The target was a guanylate kinase from Microsporidia, an enzyme that phosphorylates GMP. Its binding site spanned helices, strands and loops, and combined a hydrophobic patch with clusters of acidic and basic side chains.

Target sequence: MIDGVHLVLTGPSGSGKSTIISHVLSKFPFEFSVSHTTRAPRNGEVNGKDYFFVTTEEFESMVERQELLEYIQYNGNYYGTAAAQLRNPSKTVILDLEYDGVLYCRKNCPNFVIIYIYCDKNIAYERLKKRMGSENKKELEGRMRLYEKFDSIKDRCDYVIDNSHSLEKSKREVEEIISKTFRF

The starting design was a three-helix minibinder of 68 residues: MKEWIEKVQREAEEAAAAKNEAWLRFLRHNLEEVFREYGGGNFPPEDRRGYDELYDYVDRHIAEIRAQ

Modelled complex:
């Protein structure tokens, strides 16, 4: 069972979600989740603090057992967020999850506050195109197909904040939700 | 992409100066997410060195904070 109250922000590529999370982390003392990785620890890194350092075999077993909310590969190593990490009630954690992670949390984490960062599809497309470049049209279209998956989970979230027009207004709205919901 | 890397670099420098480990961990996560958007093999070659250097910057400053 996952205990405690945690914050999830979610939303499609191009919504401005990451800028809002950065703002939240600059203003409030949330913890950000510790990932599992197959990368070897560097000098001074501590297991369970910097990363949970595991073998590739261990990581792939976690994938098979569906113990990860999300995972990726980068530079030949895996990185992922384990669901078990959310079982520490003494810490208030902010999570940046995609649609599958949100669905998992809604089903398994009744005390999470989930904020959806909404952005008009056309505006999100233009923001994403600016980052990716217009010559990457196939990849852009692939990312925009994911927009509909995110839109489909909007009703599973506790709050929806429209970041189509004013980032500053969106930041204020998120601050208000956090101040009313979390004790810091 | 270059503008995005520069934005994240500024955020990382601010987070490092504040010794804000949680913020640095988020920035690392965000870099990993953006890399995944390209499918791992389609990342613009002209931006790859800058991306790798930024990732390493963030990763090293997380470790530095934890060593204290």
């Amino acid at each position: 069972m996952i205990d405690g109250v945690h914050l999830v922000l979610t939303g499609p590529s191009g919504s401005g979600k990451s800028t809002i999370i950065s703002h939240v982390l600059s203003k409030f003392p949330f913890e950000f989740s510790v990932s599992h990785t197959t990368r070897a620890p560097r000098n001074g890194e501590v297991n369970g603090k910097d990363y949970f350092f595991v073998t590739t075999e261990e990581f792939e077993s976690m994938v098979e057992r569906q113990e990860l909310l999300e995972y990726i590969q980068y530079n030949g190593n895996y990185y992922g967020t384990a669901a078990a990490q959310l079982r520490n009630p003494s810490k208030t954690v902010i999570l940046d999850l995609e649609y599958d992670g949100v669905l998992y949390c809604r089903k398994n984490c009744p005390n999470f506050v989930i904020i959806y960062i909404y952005c008009d599809k056309n505006i999100a497309y233009e923001r994403l195109k600016k980052r990716m470049g217009s010559e990457n049209k196939k990849e852009l279209e692939g990312r925009m197909r994911l927009y509909e998956k995110f839109d489909s989970i909007k009703d599973r979230c506790d709050y929806v904040i429209d970041n189509s027009h004013s980032l500053e207004k969106s930041k204020r709205e998120v601050e208000e939700i956090i101040s009313k919901t979390f004790r810091f | 992409m270059k503008e995005w890397i520069e934005k994240v670099q500024r955020e990382a420098e601010e987070a490092a100066a504040a010794k804000n480990e949680a913020w640095l961990r988020f920035l690392r996560h965000n870099l990993e997410e953006v890399f995944r958007e390209y499918g791992g093999g389609n990342f613009p070659p002209e931006d790859r060195r800058g991306y790798d250097e930024l990732y390493d910057y963030v990763d090293r400053h997380i470790a530095e904070i934890r060593a204290q």

All structures and binding outcomes described here were computed rather than measured. Each candidate carried one mutation and was compared with the baseline, the best design up to that point.

Following N20F, predicted affinity turned out far lower. Binder N20, in the loop between the first two helices, had formed a hydrogen bond to the backbone of target L25. Phenylalanine has no polar group to take over that role, a possible reason why the candidate could not be placed reliably on the target.

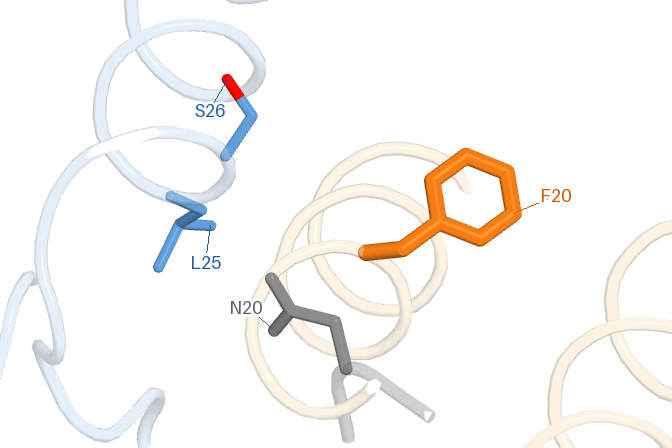
N20F overlaid on the baseline pose, with the old side chain in gray, the new one in orange and target L25 and S26 in blue. Throughout, dashed lines are the polar contacts of just the one model drawn; the description keeps to bonds found in a majority of the models.

With R36M, the binder was predicted to bind the target much less readily. In the second helix, R36 had rested against target I72 and formed a salt bridge with target E98. Methionine preserved a long, flexible side chain but gave no dependable model of the complex, suggesting that the charged tip mattered.

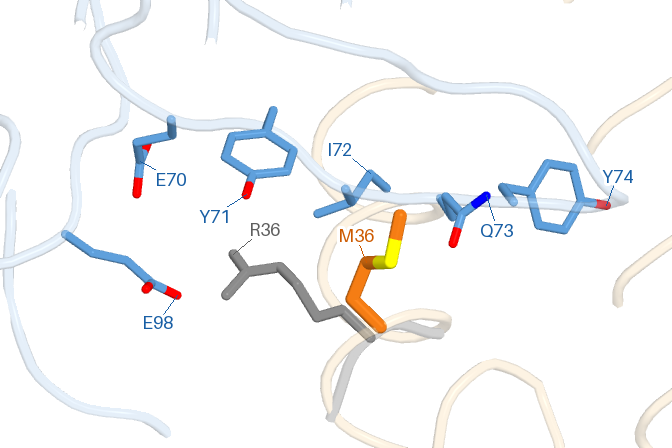
R36M overlaid on the baseline pose, near target I72, Y74 and E98.

The binder was next changed by N20E, and a severe impairment of predicted binding followed. No convincing bound arrangement emerged. Although polar, glutamate normally cannot donate a hydrogen bond as asparagine can, which may have left the backbone of target L25 without a partner.

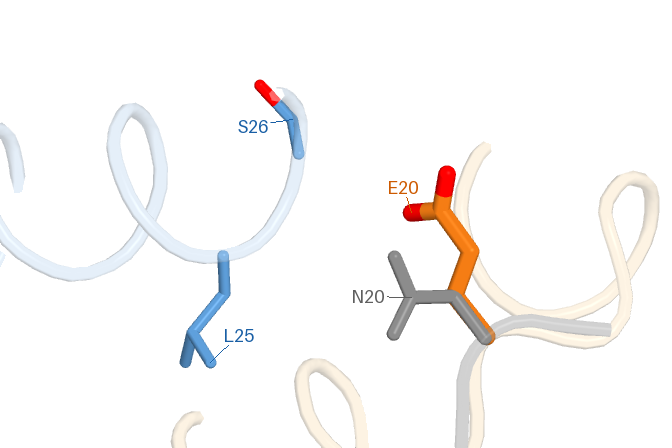
N20E superimposed on the baseline pose, beside target L25 and S26.

Bearing N42H, the binder was expected to bind with about the same strength. Neither residue at this loop position made lasting contact with the target. Elsewhere, packing was lost between binder R25 and target F32 and between binder F26 and target D96, at no evident cost. The mutation was not kept.

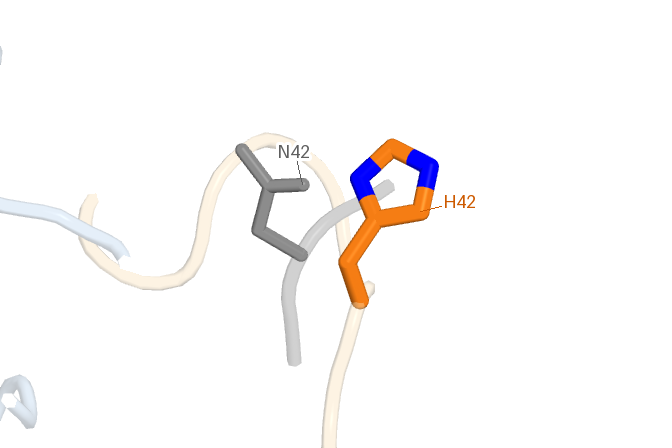
N42H with the baseline binder overlaid on the new pose and no target residue near enough to be drawn.

For the N20I candidate, predicted affinity fell far below the baseline. Isoleucine could not supply the side-chain hydrogen bond to target L25, and its branched shape may also have suited the loop poorly. The binder's position on the target became uncertain.

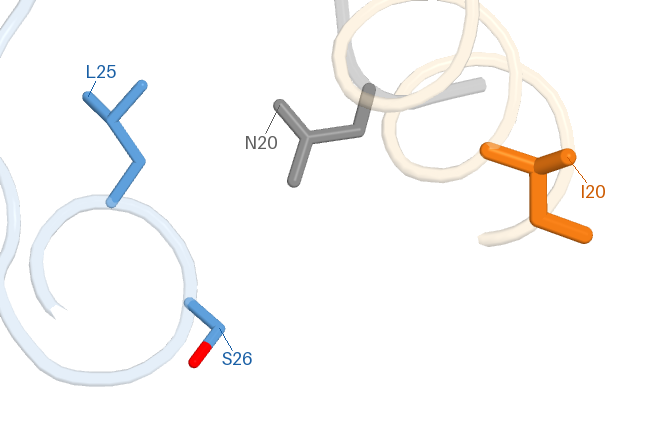
N20I beside target L25 and S26.

The sequence containing E3F was predicted to bind much more loosely. Binder E3, in the first helix, had formed a salt bridge with target K130. An uncharged ring cannot make that pairing, and the lack of a reliable bound structure suggested that it had helped to anchor this end of the binder.

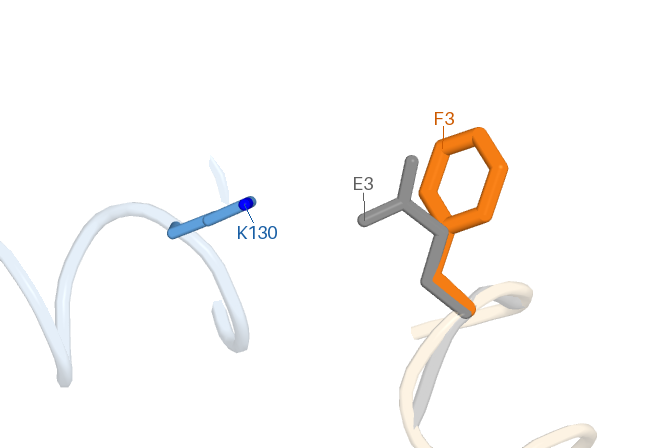
E3F overlaid on the baseline pose, near target K130.

Computed affinity following N20Y turned out far lower. Tyrosine can donate a hydrogen bond, but its hydroxyl probably lay too far out to meet the backbone of target L25 as asparagine had. No trustworthy complex was available to check this explanation.

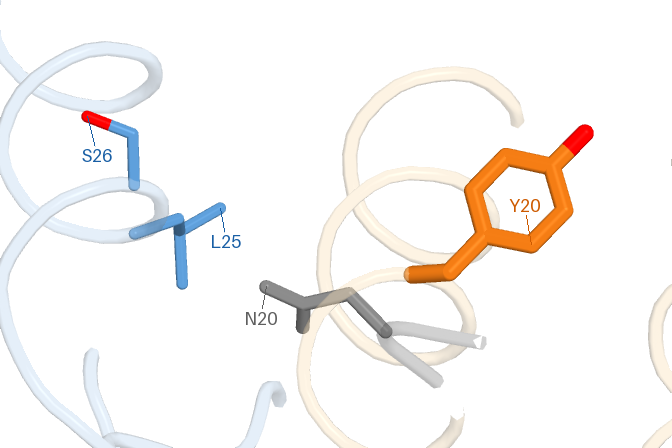
N20Y with target L25 and S26.

With N20M in place, the binder was expected to engage the target far less readily, and its placement was again unresolved. Methionine is flexible and unbranched, so rigidity alone seemed unlikely to explain the results at position 20. What all these replacements lacked was the short amide that had bonded to target L25.

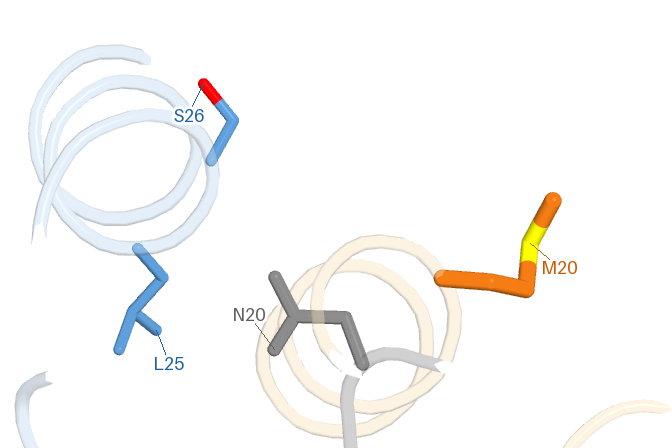
N20M superimposed on the baseline pose, near target L25 and S26.

The binder was then changed by E33K, and predicted binding was enhanced. In the second helix, E33 had sat close to three acidic target residues, E70, D96 and E98. Lysine formed salt bridges with the first two, hydrogen-bonded to the backbone of D96 and lay against E98. Turning repulsion into attraction apparently outweighed the nearness of the positive target K17 and some losses elsewhere, including the hydrogen bond from binder H29 to target D96. This candidate became the baseline.

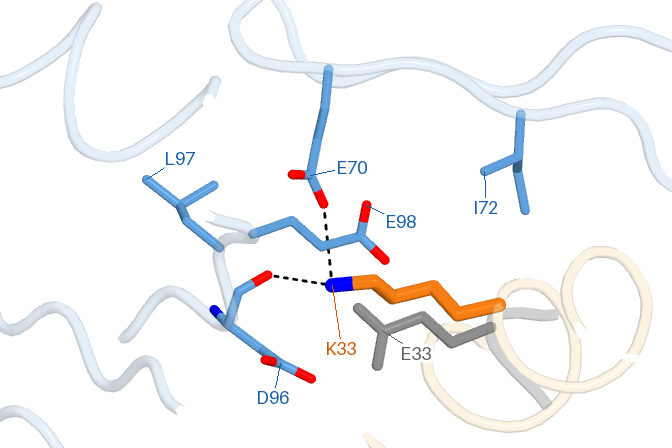
E33K among target E70, I72, D96, L97 and E98.

Bearing Y38D, the binder was predicted to bind more strongly. Y38, in the second helix, had leaned on target M132. Aspartate kept that contact and added a salt bridge with target R131, a plausible source of the gain. Binder R25 also exchanged a hydrogen bond to the backbone of target D50 for bonds to the backbone of target F32 and S33. Y38D joined E33K in the baseline.

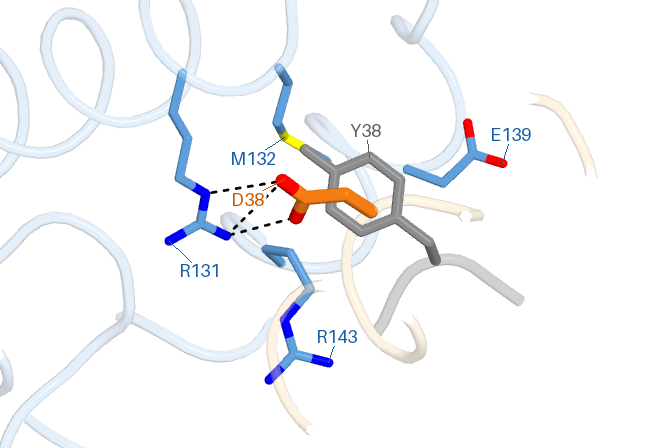
Y38D near target R131, M132, E139 and R143.

For the H29M candidate, modelled affinity fell steeply. H29, in the second helix, had packed against target F32, whereas methionine found no stable contact. The binder shifted, its R25 lost the backbone bonds to target F32 and S33, and its M1 no longer packed against target R131. The histidine ring may therefore have helped to seat the helix.

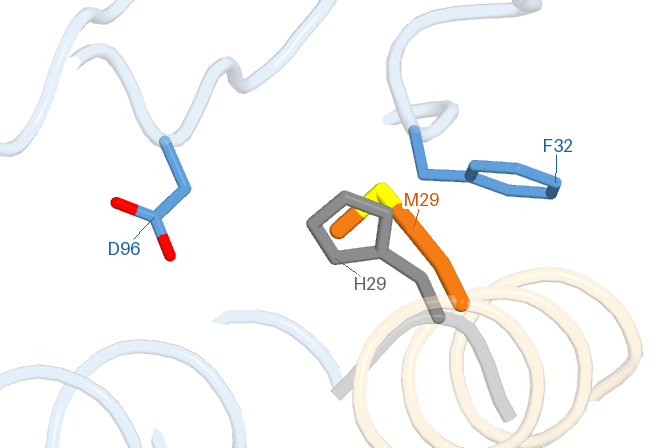
H29M with target F32 and D96.

The sequence containing R66Y was predicted to bind about as tightly as the baseline. In the third helix, R66 had touched target K49 and formed a salt bridge with target D50. Tyrosine lay against target V46, K49 and D50 and hydrogen-bonded to D50. Broader packing seemed to offset the lost charge pair, and R66 was retained.

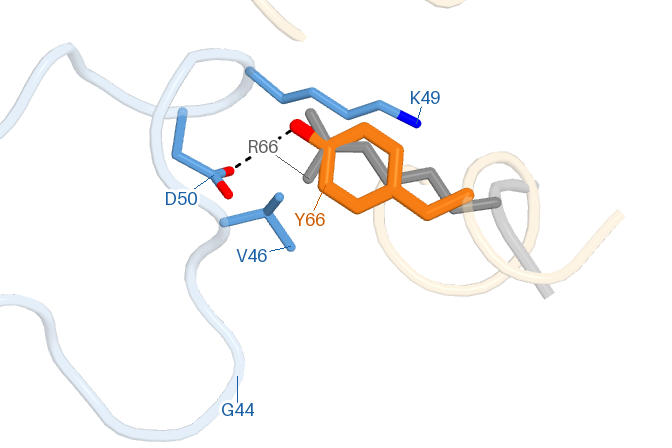
R66Y beside target G44, V46, K49 and D50.

Following W23L, predicted affinity turned out essentially unchanged. Leucine at this second-helix position lost tryptophan's hydrogen bond to target S22 but still covered target S22, L25 and S26, while binder F26 gained contact with S22. A smaller hydrophobic side chain appeared sufficient, though the baseline kept W23.

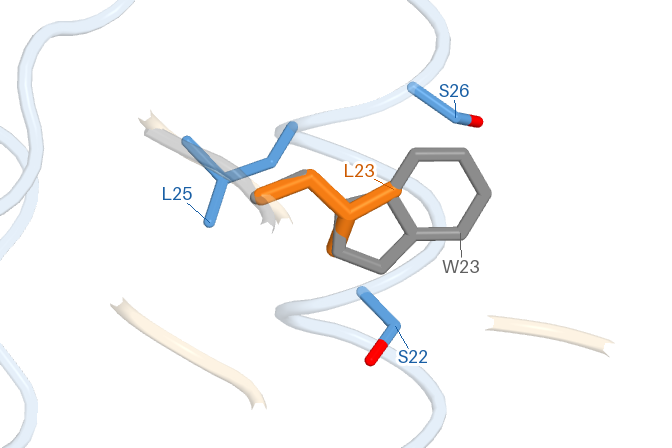
W23L with target S22, L25 and S26.

With F26Y, the binder was expected to bind much as before. Both rings reached from the second helix to target S18, I21, L25 and F32, and tyrosine also touched target D96. The shared ring probably did the work on this largely hydrophobic patch, and the mutation was not carried forward.

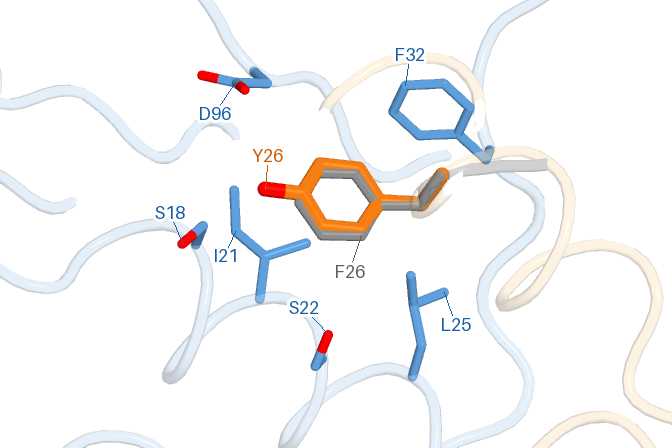
F26Y among target S18, I21, S22, L25, F32 and D96.

The binder was changed by R25L, and predicted binding was greatly impaired. From the second helix, R25 had hydrogen-bonded to the backbone of target F32, S33 and K49 and packed against F32. Leucine has neither the reach nor the donor groups of arginine, which likely explained why no well-defined complex was obtained.

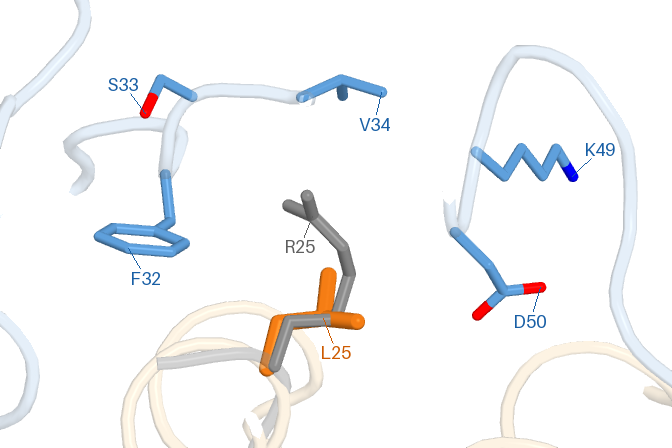
R25L overlaid on the baseline pose, near target F32, S33, V34, K49 and D50.

Bearing L27F, the binder was predicted to bind less strongly. L27, in the second helix, had only grazed target S22. Phenylalanine packed against that serine, and binder W23 and F26 gained contacts with it too. These added contacts did not explain the decline.

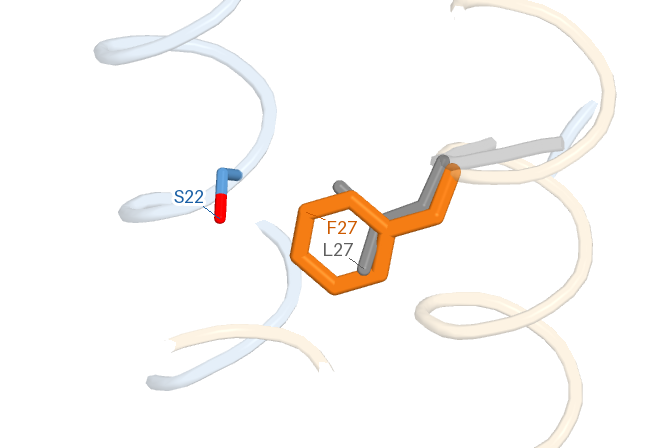
L27F beside target S22.

When N20I was tried on the baseline carrying E33K and Y38D, predicted affinity fell sharply. Without the asparagine that had bonded to the backbone of target L25, the binder again had no reliable placement. Better charge pairing elsewhere apparently could not compensate.

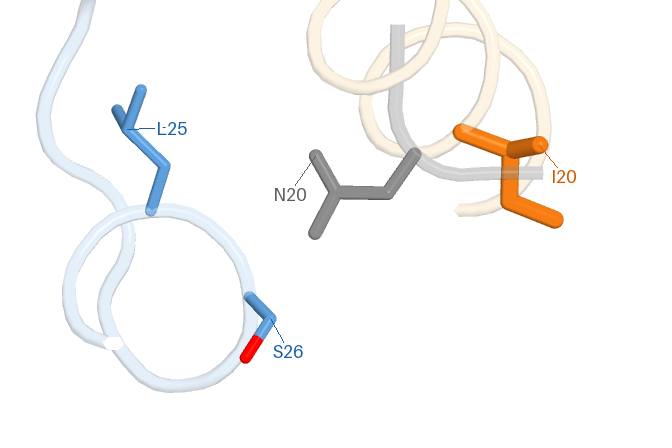
N20I near target L25 and S26.

The best design overall carried E33K and Y38D and had this sequence: MKEWIEKVQREAEEAAAAKNEAWLRFLRHNLEKVFREDGGGNFPPEDRRGYDELYDYVDRHIAEIRAQ

Its predicted binding was far better than that of the starting design, and its interface was modelled with confidence. In that complex, binder K33 formed salt bridges with target D96 and E98, while binder D38 paired with target R131.

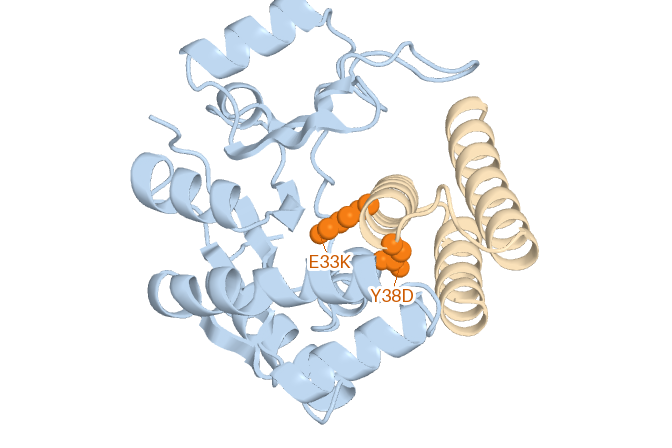
The whole final complex, with the target in pale blue, the binder in pale orange and the side chains that differ from the start as orange spheres.

Taken together, the predictions favored a second helix whose charges complemented the target: lysine at binder position 33, facing the acidic cluster around target D96, and aspartate at 38, facing target R131. They also favored keeping binder N20 and R25 for their hydrogen bonds to the target backbone, H29 against target F32, E3 opposite target K130 and R36 beside target I72. The evidence was broadest for N20, since each of the others was tested with only one replacement.

There was more latitude at binder position 23, which accepted tryptophan or leucine, at 26, which accepted phenylalanine or tyrosine, and at 66, which accepted arginine or tyrosine. The predictions argued against an acidic residue at 33, a bulky ring at 27 and, above all, exchanging the polar anchors at 3, 20, 25, 29 and 36 for hydrophobic side chains.